# Substitutions in a minibinder against a putative pterin-4-alpha-carbinolamine dehydratase

The binder covers a patch of helix, loop and a little strand on a bacterial putative pterin-4-alpha-carbinolamine dehydratase. This surface mixes charged side chains with nonpolar ones. All structures and binding effects described here are inferred by computation, not observed in experiments.

Target sequence: MTITATELTQRHCRPCEGGVPALSAAEVRERLRAVPQWRLTDDGKRIRREWRVKDFATALDFFARVGQVAEAEDHHPDLHLTGYRNVAIELSTHAVGGLTENDFILAAKIDQLPVELKK

Starting binder sequence: SIAERDAIVDRVQNRARNRLIELSEEYGASVSLLKEAIDEQDAFFEREKERFRATGDLEELRRRAAEELERIKEKIKALV

Backbone model:
Amino acid sequence: MTITATELTQRHCRPCEGGVPALSAAEVRERLRAVPQWRLTDDGKRIRREWRVKDFATALDFFARVGQVAEAEDHHPDLHLTGYRNVAIELSTHAVGGLTENDFILAAKIDQLPVELKK
Amino acid sequence: SIAERDAIVDRVQNRARNRLIELSEEYGASVSLLKEAIDEQDAFFEREKERFRATGDLEELRRRAAEELERIKEKIKALV
């Protein structure tokens, strides 16, 4: 059965305690189909999405909304803003040194947030 | 081993997928078009795993992966 973006957004992040393994490559690939705009890094340990948003104010507003989701889930992405409007968000689970279901839950929820892109 | 050969295919597949996302952004493809392209590419790599397990021929794997990426790229270009 294929995991969908809708299913991911209906889930909530769970605490990851030591000893729980990171997702396998096959499990990661399955979940990436639900969030197809997210890239897996070459080391296989993080997923990343980039946006070129309208302007600096848009980027800050977007980060505030991402921040609200991250706080609600108690799972926090890395946020990058360069060139005043180039946004990158990276997700990983430090406790396991790789990716977990939480990373994909958050990716799917971030994808739902409105953001005005540069034309 | 089979595990080692599978890991090689997984890495080639990941790089091909990331390249597809880059192309999608370049051409302004819709998310639905990108998803269809990824699904097609994933199906290709499922078949390549079987072949690579038997042959171990990395040059052929890379050549076939590049050809498939070009085929999908031309399809995307035609649909945007």
């Amino acid at each position: 059965m294929t995991i969908t973006a809708t299913e991911l957004t209906q889930r909530h992040c769970r605490p990851c305690e030591g000893g729980v393994p990171a997702l396998s490559a096959a499990e990661v690939r399955e979940r990436l189909r639900a969030v197809p705009q997210w890239r897996l890094t070459d080391d296989g340990k993080r997923i990343r999405r980039e946006w070129r948003v309208k302007d600096f104010a848009t980027a800050l507003d977007f980060f505030a909304r991402v921040g609200q989701v991250a706080e609600a889930e108690d799972h926090h992405p890395d946020l990058h803003l360069t060139g005043y409007r180039n946004v990158a968000i990276e997700l990983s689970t430090h406790a396991v040194g790789g990716l977990t279901e939480n990373d994909f839950i958050l990716a799917a929820k971030i994808d739902q947030l409105p953001v005005e892109l540069k034309k | 081993s089979i595990a080692e050969r599978d890991a090689i295919v997984d890495r080639v597949q990941n790089r091909a997928r990331n390249r597809l996302i880059e192309l999608s952004e370049e051409y302004g493809a819709s998310v639905s078009l990108l998803k269809e392209a990824i699904d097609e590419q994933d199906a290709f790599f499922e078949r390549e795993k079987e072949r690579f397990r038997a042959t171990g021929d990395l040059e052929e794997l890379r050549r076939r992966a590049a050809e498939e990426l070009e085929r999908i790229k031309e399809k995307i270009k035609a649909l945007v």

On the target, the patch comprises helical residues A25, V28, R29, L32 and R33, loop residues V35 through L40 and D42, and strand residue E50. Every substitution is in the 80-residue binder, and each mutant is compared with the parent, meaning the best design so far.

## Mutant 1

Q: Binder Q13, in helix 1, rests against target R29. Does Q13->S weaken or strengthen the predicted grip?

A: It strengthens it, and S13 is carried forward. The serine makes no lasting contact with the target, so the contacts do not explain the gain.

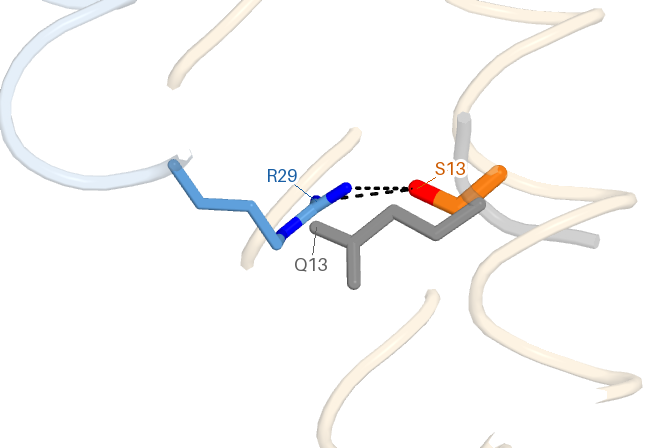
Q13->S beside target R29, with the old side chain gray, the new one orange and target residues blue. In every panel, a dashed line is a polar contact in that particular model; the discussion ignores those that don't recur across predictions.

## Mutant 2

Q: Binder N18, in helix 1, lies against target R39. How does N18->Q rate as a change to binding?

A: Very harmful, by prediction, and the mutant cannot be placed reliably on the target. Glutamine keeps the amide but adds a methylene, which suggests that reach matters here.

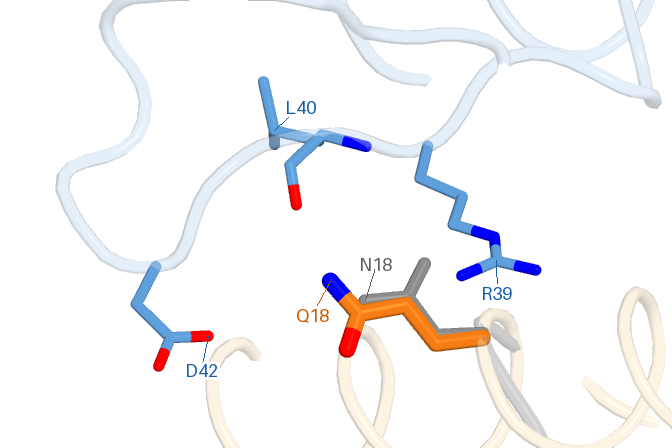
N18->Q laid onto the parent's pose, with target R39, L40 and D42.

## Mutant 3

Q: Binder N18 touches target R39, and binder L34, in helix 2, touches target P36. Do N18->S and L34->F together improve binding?

A: No, predicted binding is much worse, with no dependable arrangement of the complex. Serine may be too short or phenylalanine too bulky, but their effects cannot be separated.

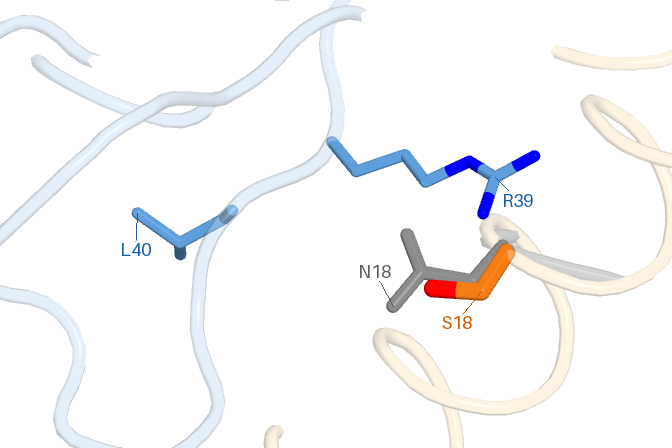
N18->S laid onto the parent's pose, with target R39 and L40.

## Mutant 4

Q: Binder D39, in helix 2, forms a salt bridge with target R33. Is complex formation favoured or disfavoured by D39->Q?

A: Strongly disfavoured in the model, which leaves the binder's position uncertain. Glutamine can form hydrogen bonds but carries no charge, so losing the attraction to the arginine is the likely cost.

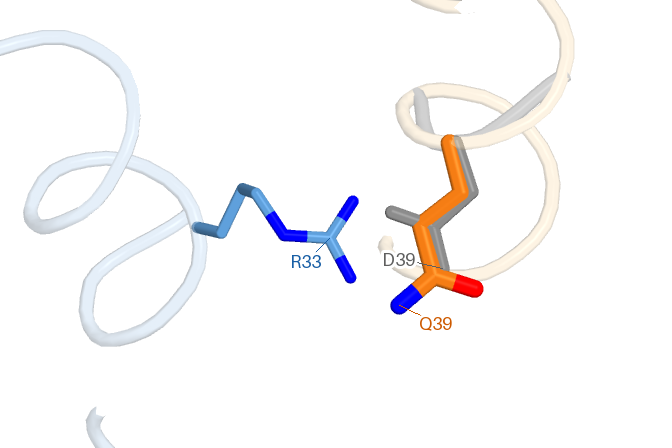
D39->Q laid onto the parent's pose, with target R33.

## Mutant 5

Q: Binder R17, in helix 1, leans on target L32 and hydrogen-bonds to the backbone of target L32, P36 and W38. Does R17->A loosen or tighten the grip?

A: It greatly loosens the predicted grip, and no clear binding mode emerges. Arginine can donate hydrogen bonds to several backbone carbonyls at once, so alanine probably removes an anchor.

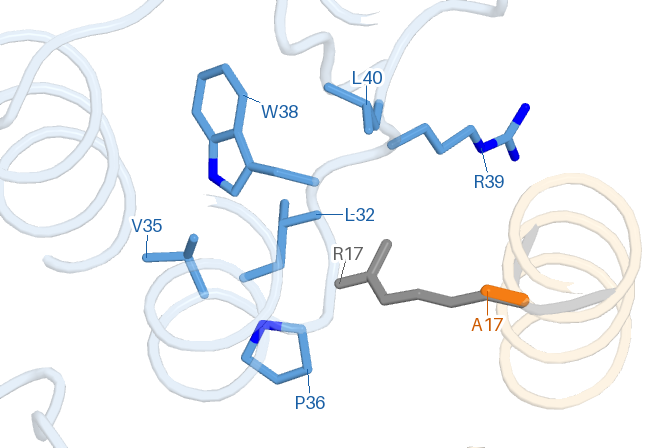
R17->A laid onto the parent's pose, with target residues including L32, P36 and W38.

## Mutant 6

Q: In binder helix 2, S32 has no stable target contact, while K35 lies on target P36. How do S32->D and K35->M rate together?

A: Beneficial, by prediction, and both join the parent. Binder D32 also lacks a steady partner, while M35 touches target R33 and P36. Methionine may supply nonpolar packing while removing a positive charge near an arginine, though neither substitution can be credited alone.

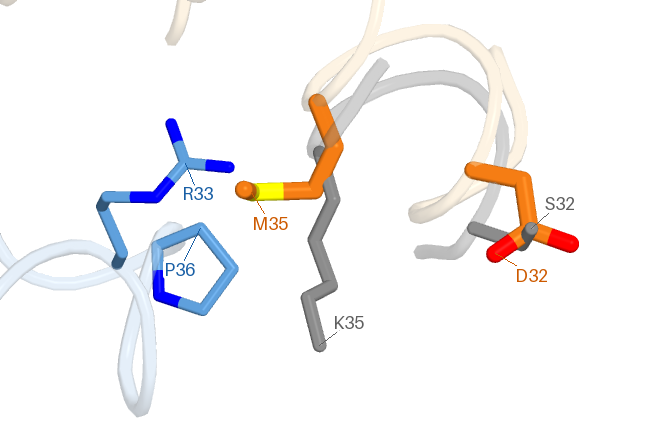
K35->M and S32->D, with target R33 and P36.

## Mutant 7

Q: Binder I21, in helix 1, sits against target Q37 and R39. Does I21->R make it bind better?

A: No, it is predicted to bind far worse, without a trustworthy pose. Replacing a compact nonpolar group with a long cation probably spoils the packing and repels target R39.

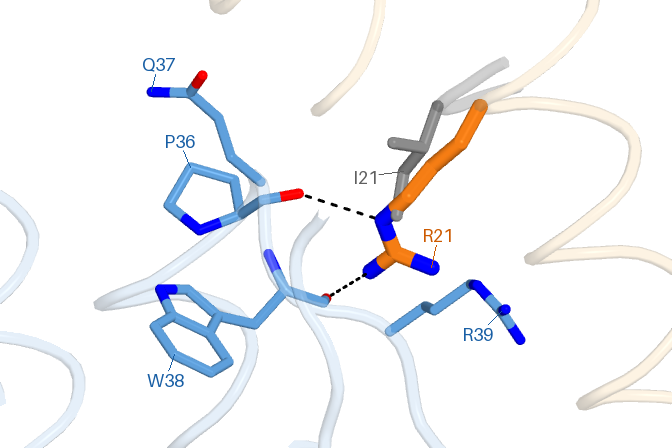
I21->R, with target P36, Q37, W38 and R39.

## Mutant 8

Q: In the current parent, binder R17 rests on target L32. Does R17->F favour or disfavour the complex?

A: It heavily disfavours it in the calculation, and the placement becomes unreliable. A ring could pack on leucine, but cannot make the backbone hydrogen bonds that arginine shows in earlier parents, which may explain the loss.

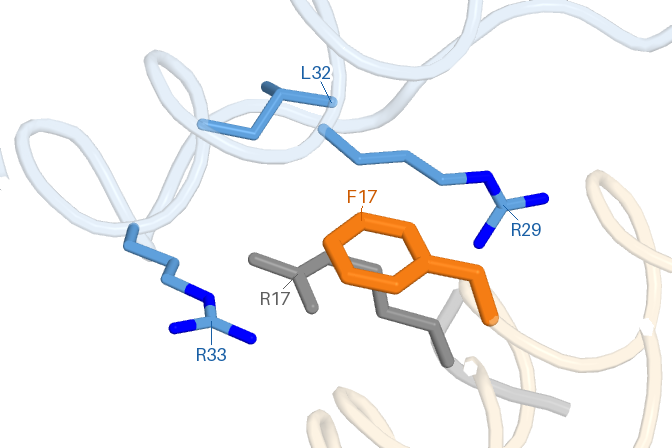
R17->F, with target R29, L32 and R33.

## Mutant 9

Q: Binder R17 touches target L32, and binder M35 touches target R33 and P36. Do R17->F and M35->K weaken or strengthen the grip?

A: They sharply weaken the modelled grip, and the binder shifts. Its F17 meets target R29 and L32, while its K35 only grazes target R33. Binder R11 and N14 pick up target D42, but N14 loses its hydrogen bond to the target L40 backbone, and binder I21 leaves target Q37 and R39. The new contacts apparently cannot replace the old ones.

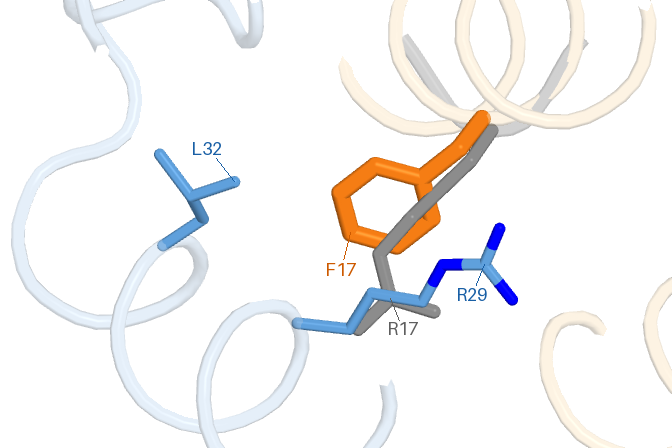
R17->F near target R29 and L32, with the parent laid onto the mutant's pose.

## Mutant 10

Q: The binder's own D42, in helix 2, just brushes target R33. How does D42->A rate for binding?

A: About neutral, by prediction, so the parent stays. Alanine has no persistent contact, while binder L34 gains packing on target Q37 and binder I38 on target P36. This acid seems to matter much less than binder D39.

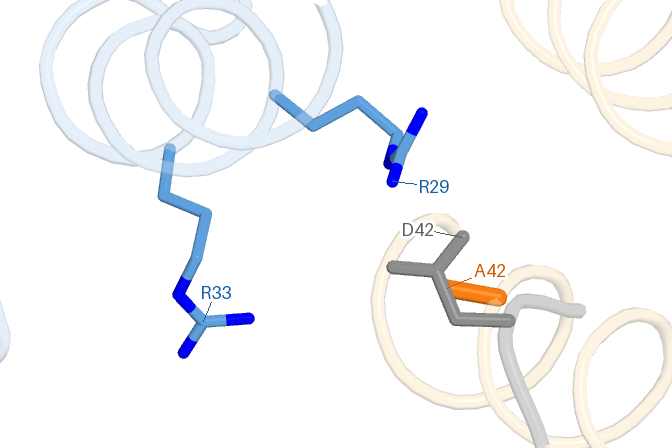
Binder D42->A, with target R29 and R33.

## Mutant 11

Q: Binder L34 lies against target P36. Does L34->E raise binding?

A: No, computed binding falls steeply, and no convincing complex is found. The proline ring offers a nonpolar surface, where a carboxylate would probably shed water without gaining a partner.

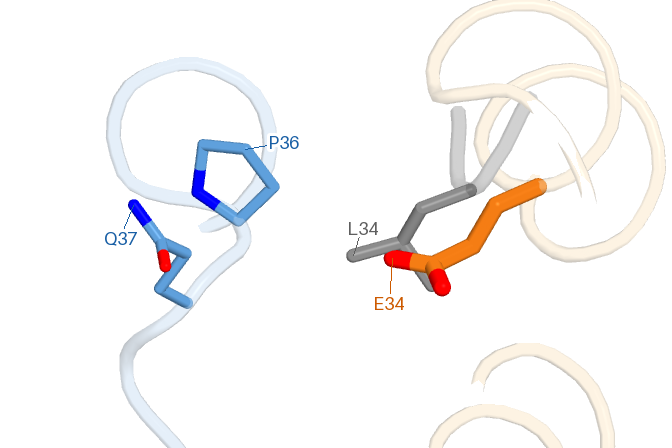
L34->E, with target P36 and Q37.

## Mutant 12

Q: Binder R17 contacts target L32, and binder M35 contacts target R33 and P36. Is association favoured or disfavoured by R17->L with M35->Y?

A: Strongly disfavoured, the model predicts, with the pose left unresolved. Leucine lacks arginine's hydrogen-bond donors and tyrosine may crowd the proline, so either could contribute.

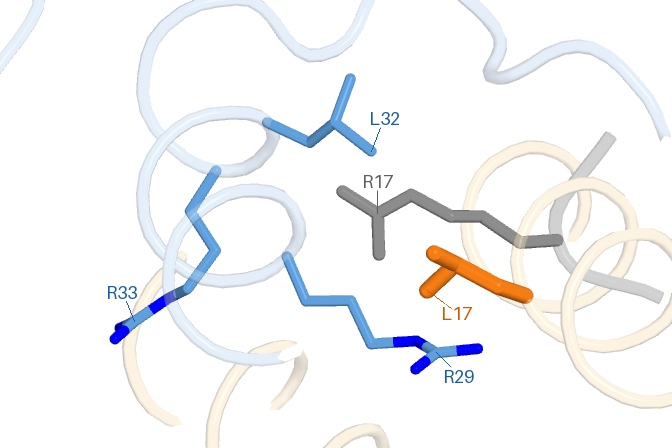
R17->L, with target R29, L32 and R33.

## Mutant 13

Q: Binder N18 lies along target R39 and hydrogen-bonds to the backbone of target L40. Does N18->D weaken or strengthen the hold?

A: It greatly weakens the predicted hold. The binder adopts another pose, in which D18 only skims target Q37. Aspartate matches asparagine in size but lacks its side-chain donor. Taken with the glutamine result, this suggests that both the amide and its reach matter.

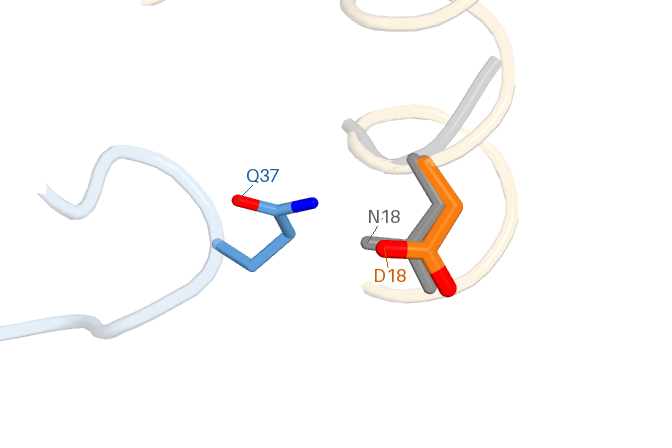
N18->D near target Q37, with the parent laid onto the mutant's pose.

## Mutant 14

Q: Binder N14, in helix 1, touches target L40 and hydrogen-bonds to its backbone. How does N14->F rate?

A: Beneficial in the prediction, and F14 is kept. The ring nestles against target A25, V28, R29, L32 and L40. Binder D10 also gains contact with target A25, and binder S13 hydrogen-bonds to target R29. Covering this largely nonpolar patch probably outweighs the lost backbone bond.

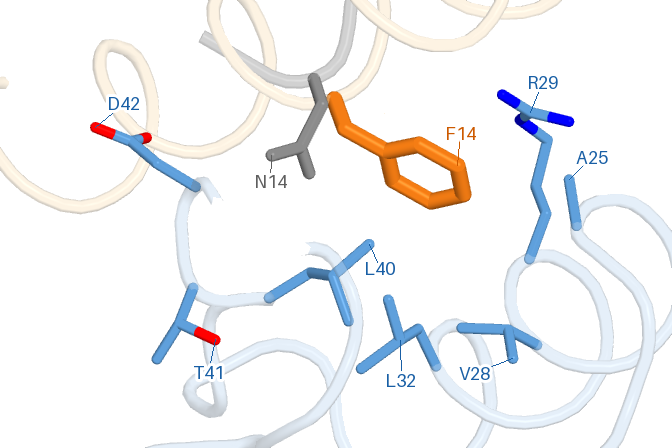
N14->F, with target residues including A25, V28, R29, L32 and L40.

## Mutant 15

Q: Binder R17 touches target L32 and bonds to the backbone of target L32, P36 and W38, while binder I21 meets target Q37 and R39. Do R17->Y and I21->D improve binding?

A: No, expected binding is far poorer, and the binder has no assured position. Tyrosine is unlikely to reproduce arginine's hydrogen bonds, and aspartate gives up nonpolar packing. Their shares of the loss are unknown.

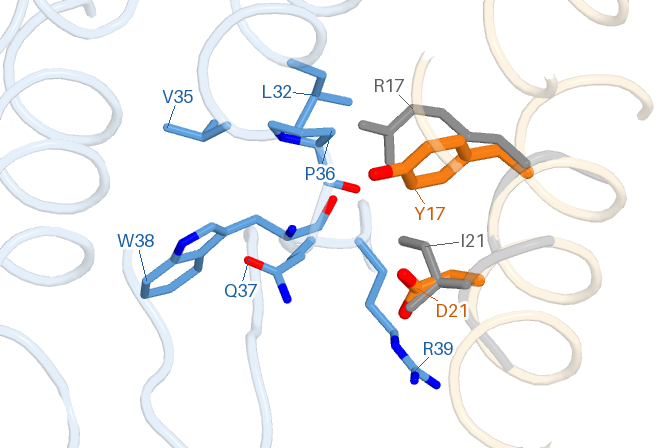
R17->Y and I21->D laid onto the parent's pose, with target L32 and V35 through R39.

## Mutant 16

Q: Binder L34 now rests on target P36 and Q37. Is complex formation favoured or disfavoured by L34->D?

A: Greatly disfavoured, by computation. Aspartate holds no steady contact, and binder I21 loses its packing on target R39. As with glutamate, an acid seems a poor match for the proline surface.

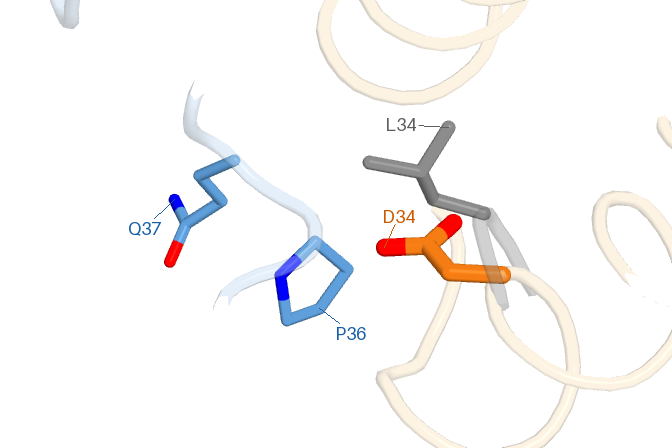
L34->D, with target P36 and Q37.

## Mutant 17

Q: In binder helix 1, R15 grazes target D42, while R17 leans on target L32 and bonds to the backbone of target L32, P36 and W38. Do R15->Y and R17->L loosen or tighten the grip?

A: They loosen the computed grip severely, leaving no credible pose. Losing the backbone bonds is a plausible cause, although the tyrosine's effect is not isolated.

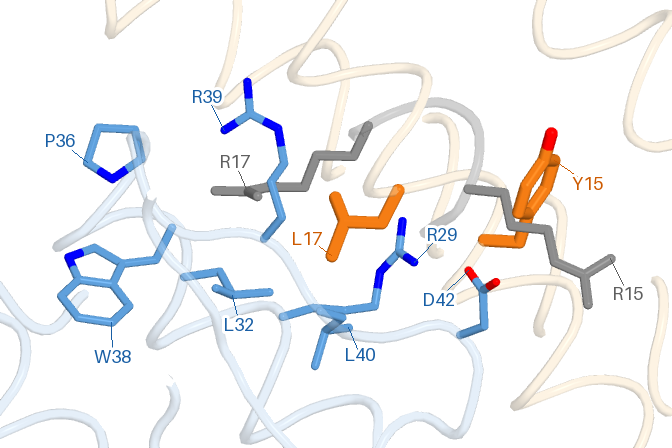
R17->L and R15->Y, with target residues including L32, P36, W38 and D42.

## Mutant 18

Q: Binder E22, in helix 1, forms a salt bridge with target R39. How does E22->D rate?

A: Beneficial, the model predicts, and D22 enters the parent. The salt bridge remains. A shorter side chain may lose less freedom on pairing, but the contacts alone do not explain the gain.

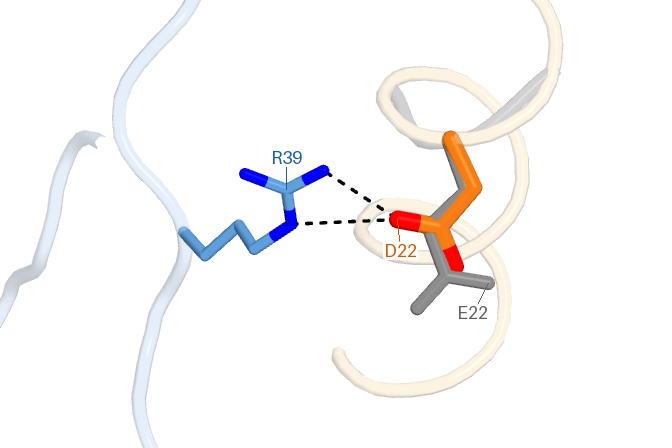
E22->D, with target R39.

## Mutant 19

Q: Binder R17 presses on target L32 and P36 and hydrogen-bonds to their backbone and that of target W38. Does R17->Y alone improve binding?

A: No, predicted binding is far worse, with no well-defined complex, so arginine stays. A rigid ring with one hydroxyl probably cannot bridge the carbonyls that a guanidinium group reaches.

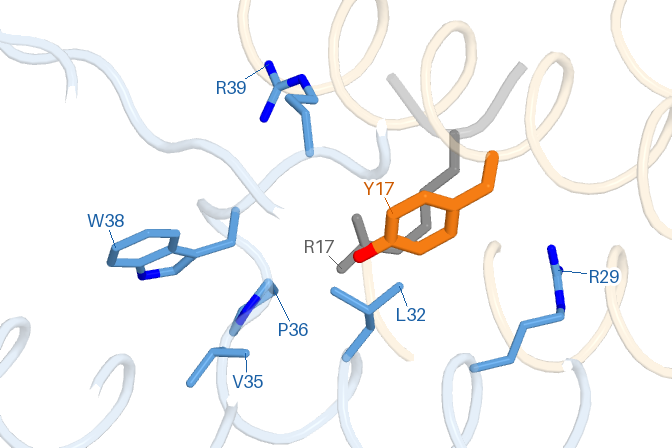
R17->Y, with target residues including L32, P36 and W38.

## What this target wants from a binder

The best design overall is mutant 18, which carries Q13->S, N14->F, E22->D, S32->D and K35->M. It is predicted to bind far better than the start, and its interface is modelled with confidence.

Final binder sequence: SIAERDAIVDRVSFRARNRLIDLSEEYGASVDLLMEAIDEQDAFFEREKERFRATGDLEELRRRAAEELERIKEKIKALV

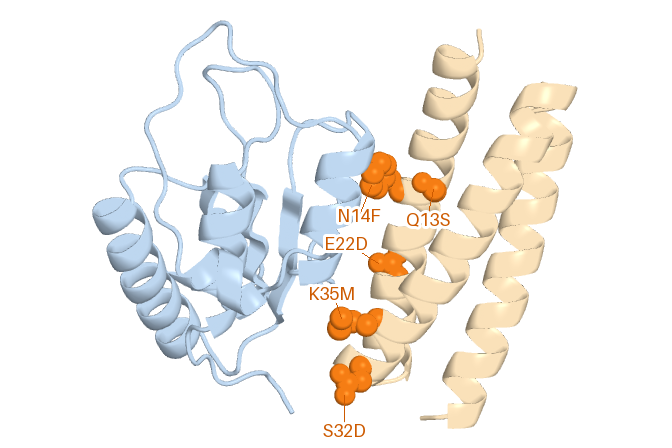
The whole final complex, with the target pale blue, the binder pale orange and side chains that differ from the start as orange spheres.

On binder helix 1, the predictions favour arginine at 17 and asparagine at 18, both hydrogen-bonding to the target's backbone. They also favour phenylalanine at 14 over the nonpolar patch around target L32 and L40, isoleucine at 21, a small serine at 13, and aspartate at 22 facing target R39.

On binder helix 2, they favour nonpolar side chains around target P36, namely L34 and, less certainly, M35, whose gain comes paired with D32. They also favour an acid at 39 opposite target R33, whereas binder position 42 tolerates alanine.

The predictions argue against small or aromatic replacements for binder R17, a longer or acidic side chain at 18, arginine at 21, an acid at 34, and loss of the charge at 39.